Side-chain swaps in a minibinder against a CheW-like domain

The site on this CheW-like domain-containing protein from Gammaproteobacteria posed a problem of mixed chemistry. Its strands and proline-rich loops set nonpolar side chains beside amides and acids, and a binder has to cover such a surface without stranding polar groups away from water or hydrogen-bond partners.

Target sequence: MRQFVTFYLGGDRYAIDILLSKEIGKIHDLTPVPEAPTYIVGLMNLRGQILTVVNLQCFLEQNSETMFEEKKLIILKTESELKNRRILTDVESMVKDPLAIIVDKMGDILNVEPEEILPPPSHLTGAKREFVSGVIQLEHQLIIVLEINQLVRRCLQVETTVK

Starting binder, 93 residues: MSKKKKKKRRSFWKIVLEFIRFVNEYFREEDEDEDEDEDEDEDEEKKERRSSIVEEVIALVDKLQEAIRQGNDEEEEKVKDEFRELIKEIRRQ

Modelled complex:
Amino acid sequence: MRQFVTFYLGGDRYAIDILLSKEIGKIHDLTPVPEAPTYIVGLMNLRGQILTVVNLQCFLEQNSETMFEEKKLIILKTESELKNRRILTDVESMVKDPLAIIVDKMGDILNVEPEEILPPPSHLTGAKREFVSGVIQLEHQLIIVLEINQLVRRCLQVETTVK
Amino acid sequence: MSKKKKKKRRSFWKIVLEFIRFVNEYFREEDEDEDEDEDEDEDEEKKERRSSIVEEVIALVDKLQEAIRQGNDEEEEKVKDEFRELIKEIRRQ
């Protein structure tokens, strides 16, 4: 049995492994960062930690009409927090920074058998192929499973020679 | 002015990100190990120090944004230097 936190971004529903999520929060007191890429929404102080808040829309080719005040945050566990909970995961893909992703709204938590997770559609191209690990088909809804650590790592480390 | 000059002046947000990583890493081990043996007085001092540094980082980011909005290159560089000095100060402790 696999458990997923689900959320909506740009009209599509996405899923990440619940073990990678720390908590769900609301936006308040964001501090914009000068010269940052547009997907860095800002900084937020959460109980003495500085969170970097990222928006995944450009990597997922999504546009959102949800009002900023209505959006939610998914706060991700850090590498240290995953080690302390003895969660087995790929250490090289883990993000060390305290980080949150901004989403349009939360969906219900999903519980699925591993066999219900289908491979990504073969005609996916570009960035979506890199960041999609699978799909889950419900009766009338397709849910896209993300490799969230790869996506977040891409957001934080895009400064290489690709200029 | 050449493109190579502009490329060599790296985006300041990377400096901010590296600094946030350093601050969070510097204080992380205290959170992981302190729940069994820390007394309350030491906990309060640690919370005050952490909160002070976080507030200072946010204030510097706000100050930088205002300098850029005003086009004040001199103030912009001064704030960037303040970030670097804050890192040095934290490392000495």
């Amino acid at each position: 049995m696999r458990q997923f936190v689900t959320f909506y971004l740009g009209g599509d529903r996405y899923a990440i492994d619940i073990l990678l999520s720390k908590e769900i929060g609301k936006i308040h007191d964001l501090t914009p960062v000068p010269e940052a890429p547009t997907y860095i929404v800002g900084l937020m102080n959460l109980r003495g930690q500085i969170l970097t808040v990222v928006n995944l829309q450009c990597f997922l080719e999504q546009n959102s009409e949800t009002m900023f005040e209505e959006k939610k945050l998914i706060i991700l566990k850090t590498e240290s927090e995953l080690k302390n909970r003895r969660i087995l995961t790929d250490v090289e893909s883990m993000v060390k920074d305290p980080l949150a992703i901004i989403v349009d709204k939360m969906g219900d938590i999903l519980n699925v058998e591993p066999e219900e997770i289908l491979p990504p559609p073969s005609h996916l191209t570009g960035a979506k192929r890199e960041f999609v690990s699978g799909v889950i088909q419900l009766e009338h809804q397709l849910i896209i499973v993300l490799e969230i650590n790869q996506l977040v790592r891409r957001c934080l480390q895009v400064e290489t020679t690709v200029k | 002015m050449s493109k190579k000059k502009k490329k060599k002046r790296r985006s300041f947000w990377k400096i901010v990100l590296e600094f946030i990583r350093f601050v969070n890493e510097y204080f992380r081990e205290e959170d992981e190990d302190e729940d069994e043996d820390e007394d309350e007085d030491e906990d309060e001092e640690k919370k005050e120090r952490r909160s002070s540094i976080v507030e200072e980082v946010i204030a510097l980011v706000d100050k930088l944004q205002e300098a850029i909005r005003q086009g004040n290159d001199e103030e912009e560089e001064k704030v960037k230097d303040e970030f670097r000095e804050l890192i040095k100060e934290i490392r000495r402790q």

Nothing was measured experimentally; all structures and binding effects were computational predictions. Each variant carried two swaps in the binder and was compared with the working design, the best one up to that point.

1. W13V shrank an aromatic residue in binder helix 1, and V54L lengthened an aliphatic one in helix 2. The starting binder had no reliable pose, so their contacts were unknown. For this variant, predicted binding deteriorated, and the start was kept. The variant could not be placed reliably either, leaving no contacts to explain the decline.

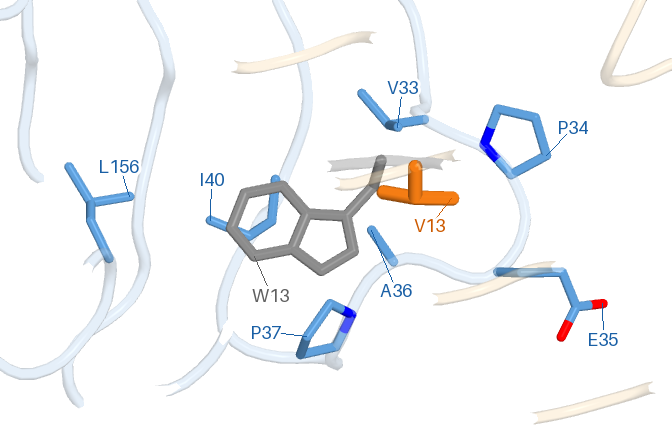
W13V is shown near target Pro34, Pro37 and Ile40, with the old side chain gray, the new one orange and target residues blue. Throughout, dashed lines are the polar contacts of just the one model drawn; the text follows the consensus of the predictions, so the two can differ.

2. V16S in helix 1 and V61A in helix 2 replaced two valines, whose partners were also unknown, with smaller residues. Given these swaps, the model expected diminished binding, and both were discarded. The pose remained uncertain, so the loss of nonpolar surface was only a possible cause.

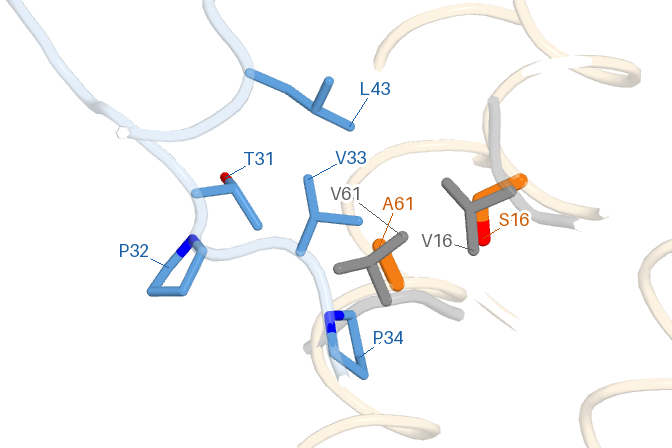
V61A and V16S are shown with target Thr31 to Pro34 and Leu43.

3. R50Y and Q65H put rings in place of two flexible polar side chains on helix 2, neither with an assignable contact. Applied to the working design, the pair strongly favored predicted binding and was carried forward. A credible pose emerged, with binder Tyr50 against target Gln49 and binder His65 against target Pro32 and Pro34. Flat rings often stack well on prolines, which may have helped seat the helix, although neither swap was tested alone.

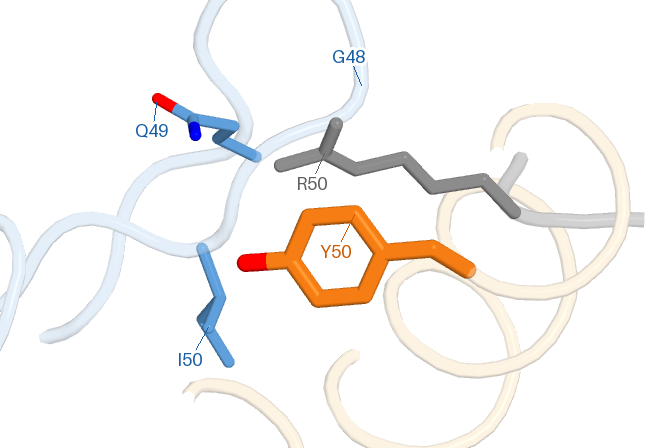
R50Y is shown with target Gly48, Gln49 and Ile50.

4. This variant added a third swap, combining F12L and E18N in helix 1 with I58L in helix 2. Binder Phe12 had no lasting contact, Glu18 grazed target Thr160, and Ile58 lay against target Thr31, Asn45 and Ile50. The variant gained a great deal of predicted affinity and became the working design. Leu12 reached target Pro34, Asn18 brushed target Val158, and Leu58 rested on target Leu43 and Ile50. Binder Trp13 also picked up target Ile40, and binder Val16 met target Val33 and Pro34. Binder Tyr50 left target Gln49, and a close approach of like charges between binder Glu76 and target Glu35 disappeared. Together the swaps may have let helix 1 settle more closely onto the nonpolar part of the loop.

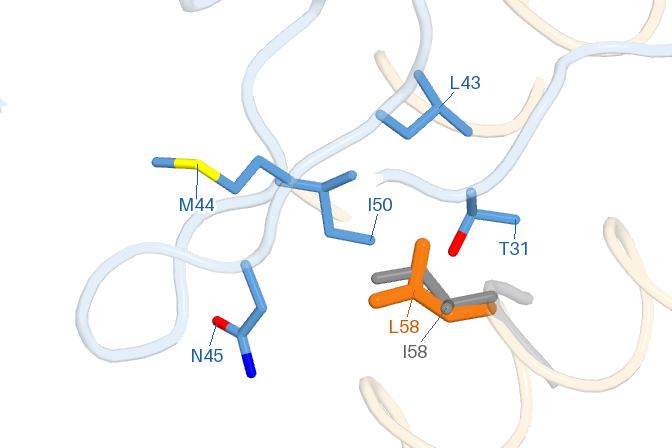
I58L is shown with target Thr31, Leu43, Asn45 and Ile50.

5. W13Y made one ring system smaller and H65W made another larger. Binder Trp13 had covered target Glu35, Ala36, Pro37 and Ile40, while His65 lay on target Pro32 and Pro34. Against the working design, computed binding came out far worse, and the variant was dropped. Trp65 kept both prolines, and Tyr13 exchanged target Ile40 for Val158. Binder Leu12 and Val16 lost target Pro34, binder Asn24 lost target Ile50, and binder Glu25 neared the like-charged target Asp97. The bulkier Trp65 may have displaced the helices, but this variant could not separate the two swaps.

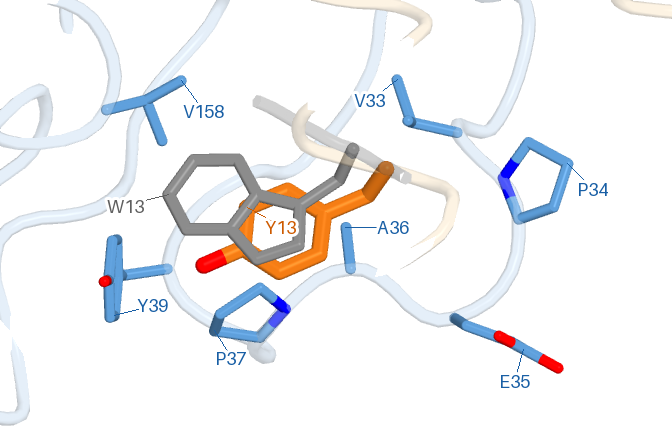
W13Y is shown with target Glu35, Ala36, Pro37 and Val158.

6. W13Y was next paired with I68S in helix 2. Binder Trp13 again started on target Glu35 to Pro37 and Ile40, and Ile68 leaned on target Glu35. For this variant, predicted binding improved, and both swaps were kept. Tyr13 held all of tryptophan's partners, added target Val33, and formed a main-chain hydrogen bond with the backbone of target Pro34. Ser68 only skimmed the loop, while target Glu35 gained a salt bridge from binder Arg9 and a hydrogen bond from the backbone of binder Leu12. Removing a greasy neighbor may have freed that acid to find polar partners. Since tyrosine was acceptable here, H65W became the likelier cause of the previous loss.

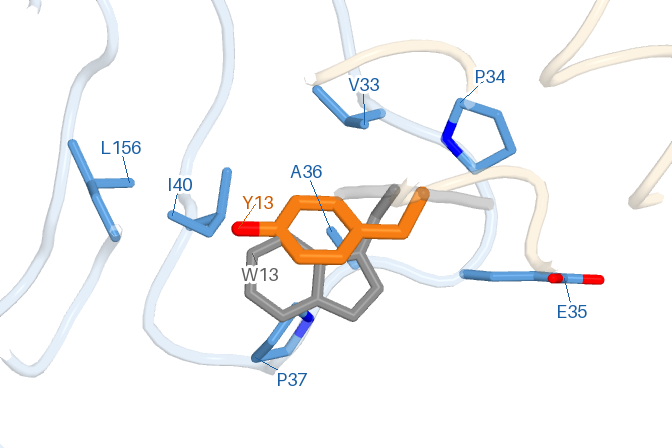
W13Y is shown with target Val33 to Pro37 and Ile40.

7. E32V changed a helix 1 residue with no regular target partner, and L58A cut back a leucine that now touched target Thr31, Leu43 and Asn45. Given this pair, the model expected greatly diminished binding, so the working design stood. Ala58 scarcely reached target Thr31, and Val32 stayed out of contact. Binder Val23 and Asn24 stopped packing against target Ile50, and binder Ser51 lost its backbone hydrogen bond to target Asn45. Alanine probably left a gap that loosened the surrounding interface, though an effect of E32V was not excluded.

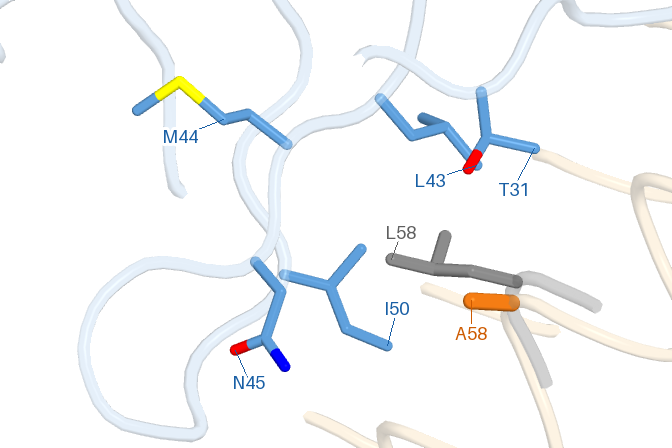
L58A is shown with target Thr31, Leu43, Asn45 and Ile50.

8. R10E reversed a charge at a binder loop position with no stable contact, and E55D shortened a helix 2 acid that hydrogen-bonded to target Asn45. Applied to the working design, the pair was roughly neutral for predicted binding and was not adopted. Asp55 kept the bond, suggesting that either carboxylate could reach the amide, and Glu10 remained unengaged. Binder Lys14 and Leu17 met target Val158, while binder Arg21 stopped packing against target Asp97.

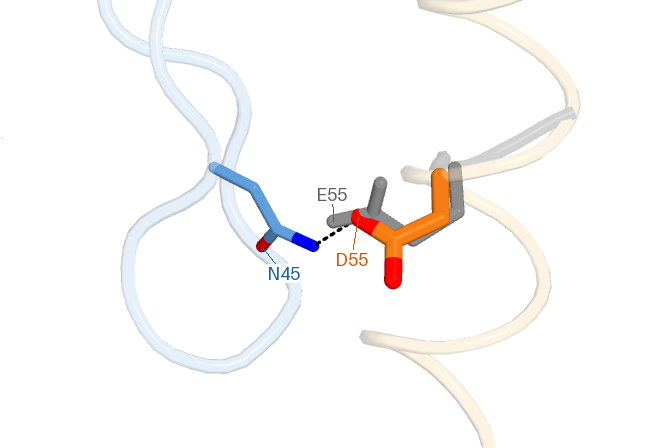
E55D is shown with target Asn45.

9. V16T introduced a hydroxyl where binder Val16 touched target Val33 and Pro34, and R91A trimmed a helix 3 residue outside the interface. The variant kept about the same predicted affinity and was set aside. Thr16 held both contacts, probably because threonine shares valine's branched shape, and Ala91 made none.

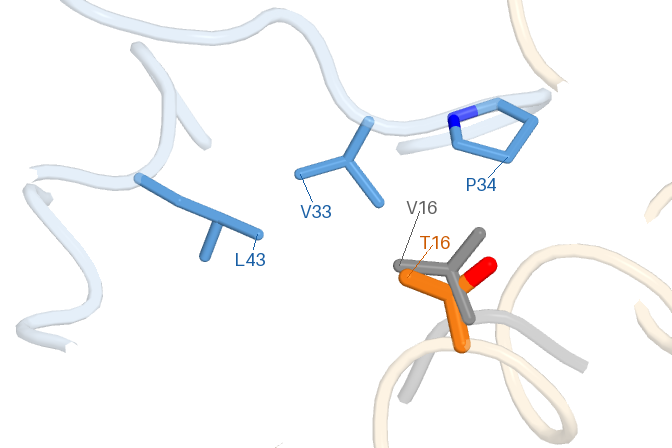
V16T is shown with target Val33, Pro34 and Leu43.

10. R9A removed the binder loop arginine that paired with target Glu35, and K14R replaced a helix 1 lysine with no steady partner. Compared with the working design, computed binding was about equivalent, so nothing was carried forward. The salt bridge vanished, and Arg14 just reached target Glu159. Binder Arg10 met target Pro37, binder Tyr13 met target Val158, and the backbone of binder Ser11 bonded to target Glu35. Either these contacts compensated or the salt bridge had been worth little.

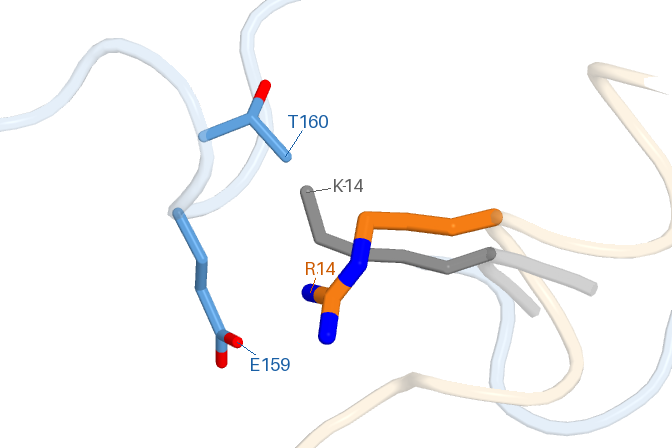
K14R is shown with target Glu159 and Thr160.

11. K14R, at the same unengaged lysine, was combined with V61I, which enlarged a valine resting on target Thr31 and Leu43. For this variant, predicted binding persisted essentially unchanged, and the working design stayed. Ile61 kept the same partners, so there seemed to be room for an extra carbon but no reward for it. Arg14 found no lasting contact. The salt bridge from binder Arg9 and the packing of binder Arg21 on target Asp97 were lost without evident cost.

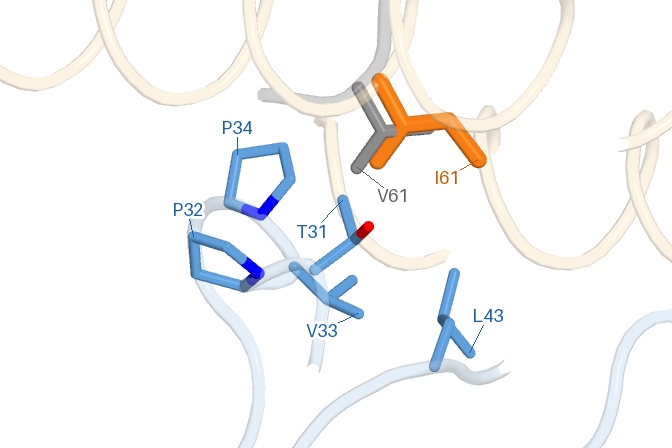
V61I is shown with target Thr31 to Pro34 and Leu43.

12. K14R was then paired with F83M in helix 3, where the old residue likewise had no stable target contact. Given these swaps, the model expected practically unaltered binding, and neither was kept. Binder Arg14 and Tyr13 lay against target Val158, while Met83 stayed off the target. Tyr13 lost target Ile40, and binder Arg9 lost its salt bridge as the Ser11 backbone bonded to target Glu35. This end of the interface appeared to allow several comparable arrangements.

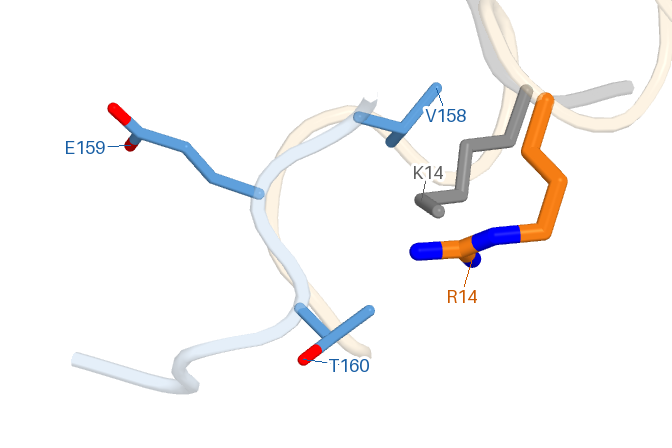
K14R is shown with target Val158, Glu159 and Thr160.

13. E25R reversed the charge of an unpartnered helix 1 residue, and V61I again enlarged the valine on target Thr31 and Leu43. Applied to the working design, the swaps were about neutral for modelled binding and were not retained. Arg25 formed a salt bridge with target Asp97, and Ile61 kept valine's contacts. The new ion pair may have only repaid the cost of taking its charges partly out of water.

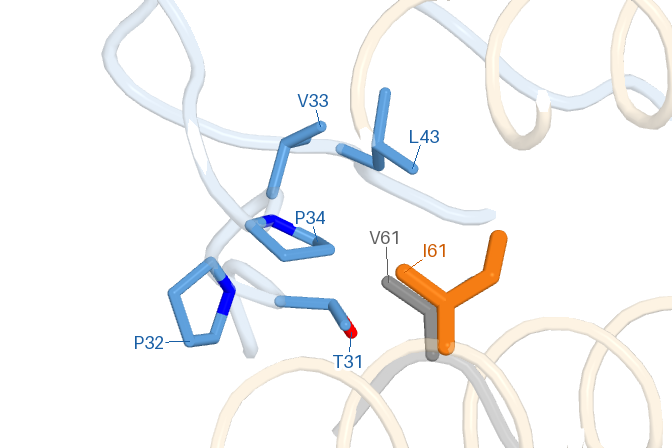
V61I is shown beside target Thr31, Pro32, Val33, Pro34 and Leu43.

14. S51N and D62A both lay in helix 2. Binder Ser51 had hydrogen-bonded to target Asn45 through backbone and side chain, and Asp62 lightly touched target Thr31 and Pro32. The variant roughly kept its predicted affinity, leaving the working design in place. Asn51 retained a side-chain bond to Asn45 but not the backbone one. Ala62 still grazed target Thr31, which binder Leu58 no longer packed against. Keeping a polar partner for the target amide may have been enough.

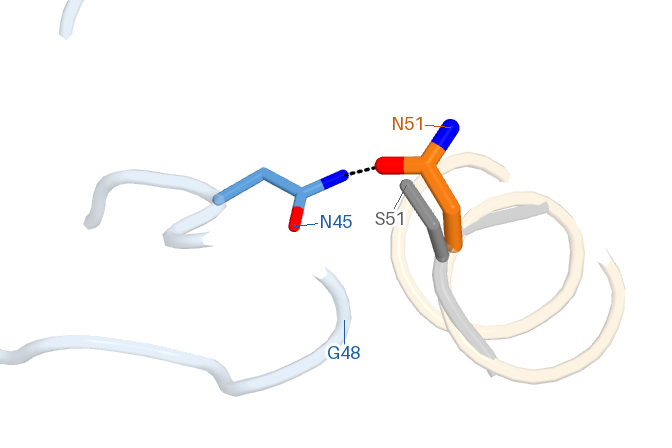
S51N is shown with target Asn45 and Gly48.

15. E55N neutralized the binder acid bonded to target Asn45, and S68K lengthened the serine that skimmed target Pro34 and Glu35. Against the working design, computed binding came out about level, and the pair was passed over. Asn55 kept the hydrogen bond, which apparently needed no charge. Lys68 lay along target Glu35 and formed a salt bridge with it as binder Arg9 lost its own, so one ion pair probably just replaced another.

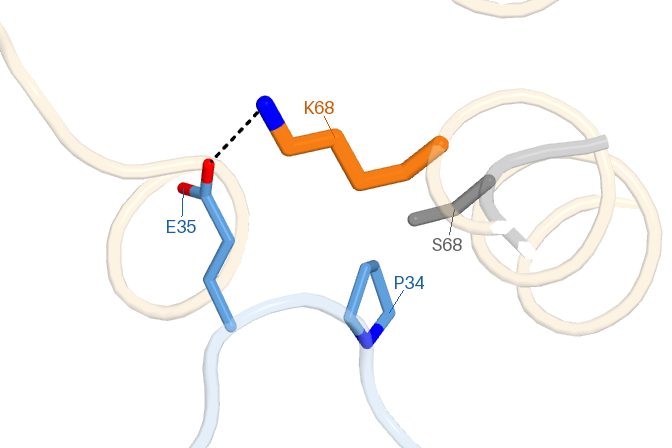
S68K is shown with target Pro34 and Glu35.

16. Y13I and H65K exchanged two binder rings for open chains. Tyr13 had spanned target Val33 to Pro37 and Ile40, and His65 had covered target Pro32 and Pro34. For this variant, predicted binding deteriorated sharply, and the swaps were rejected. The binder could no longer be placed with confidence, so no new contacts could be read. One or both rings probably helped anchor it on the proline-rich loop.

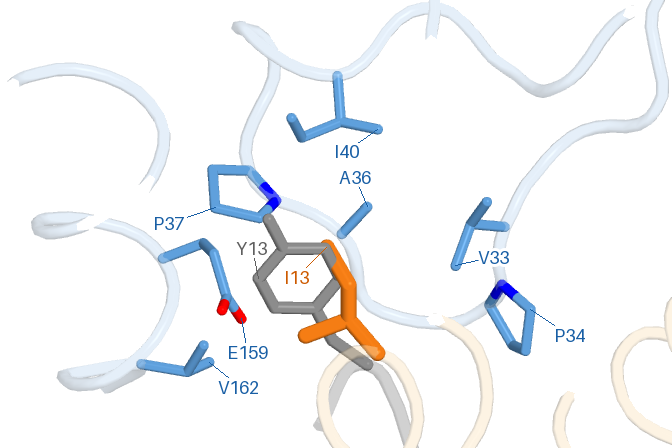
Y13I is shown with target Val33, Pro34, Ala36, Pro37 and Ile40.

The best design overall was variant 6, carrying F12L, W13Y, E18N, R50Y, I58L, Q65H and I68S. It was predicted to bind far better than the start, with a confidently modelled interface.

Final sequence: MSKKKKKKRRSLYKIVLNFIRFVNEYFREEDEDEDEDEDEDEDEEKKERYSSIVEEVLALVDKLHEASRQGNDEEEEKVKDEFRELIKEIRRQ

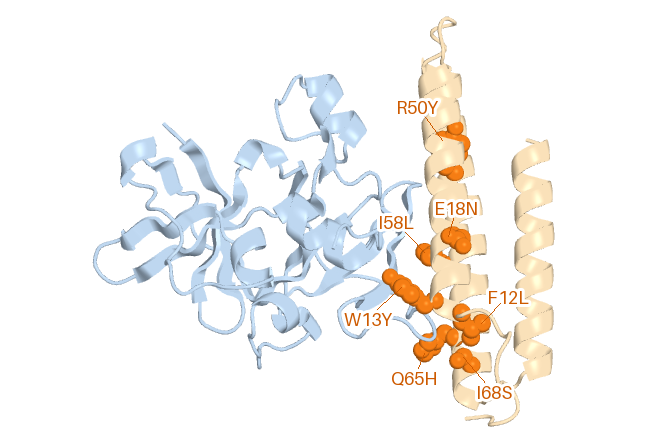
The final complex is shown with the target pale blue, the binder pale orange and the side chains that differ from the start as orange spheres.

The predictions favored two binder helices covering two nonpolar patches. On the target loop from Pro32 to Pro37, they favored moderately sized rings at binder Tyr13 and His65, supported by Leu12, Leu64 and a small branched residue at 16. Over target Thr31, Leu43 and Ile50, they favored aliphatic side chains: binder Leu58, with Ile20, Val23, Val54, Val57 and valine or isoleucine at 61. Binder Tyr50 covered target Gly48.

Around these patches, the favored design hydrogen-bonded binder Asn24 to the backbone of target Ile50, and binder positions 51 and 55 to target Asn45, where several polar side chains served equally. Serine or lysine suited binder position 68 beside target Glu35, while adding or removing a salt bridge made little predicted difference. The changes to avoid, each seen only alongside another swap, were alanine at 58, tryptophan or lysine at 65, valine or isoleucine at 13, and shrinking 16 and 61 together.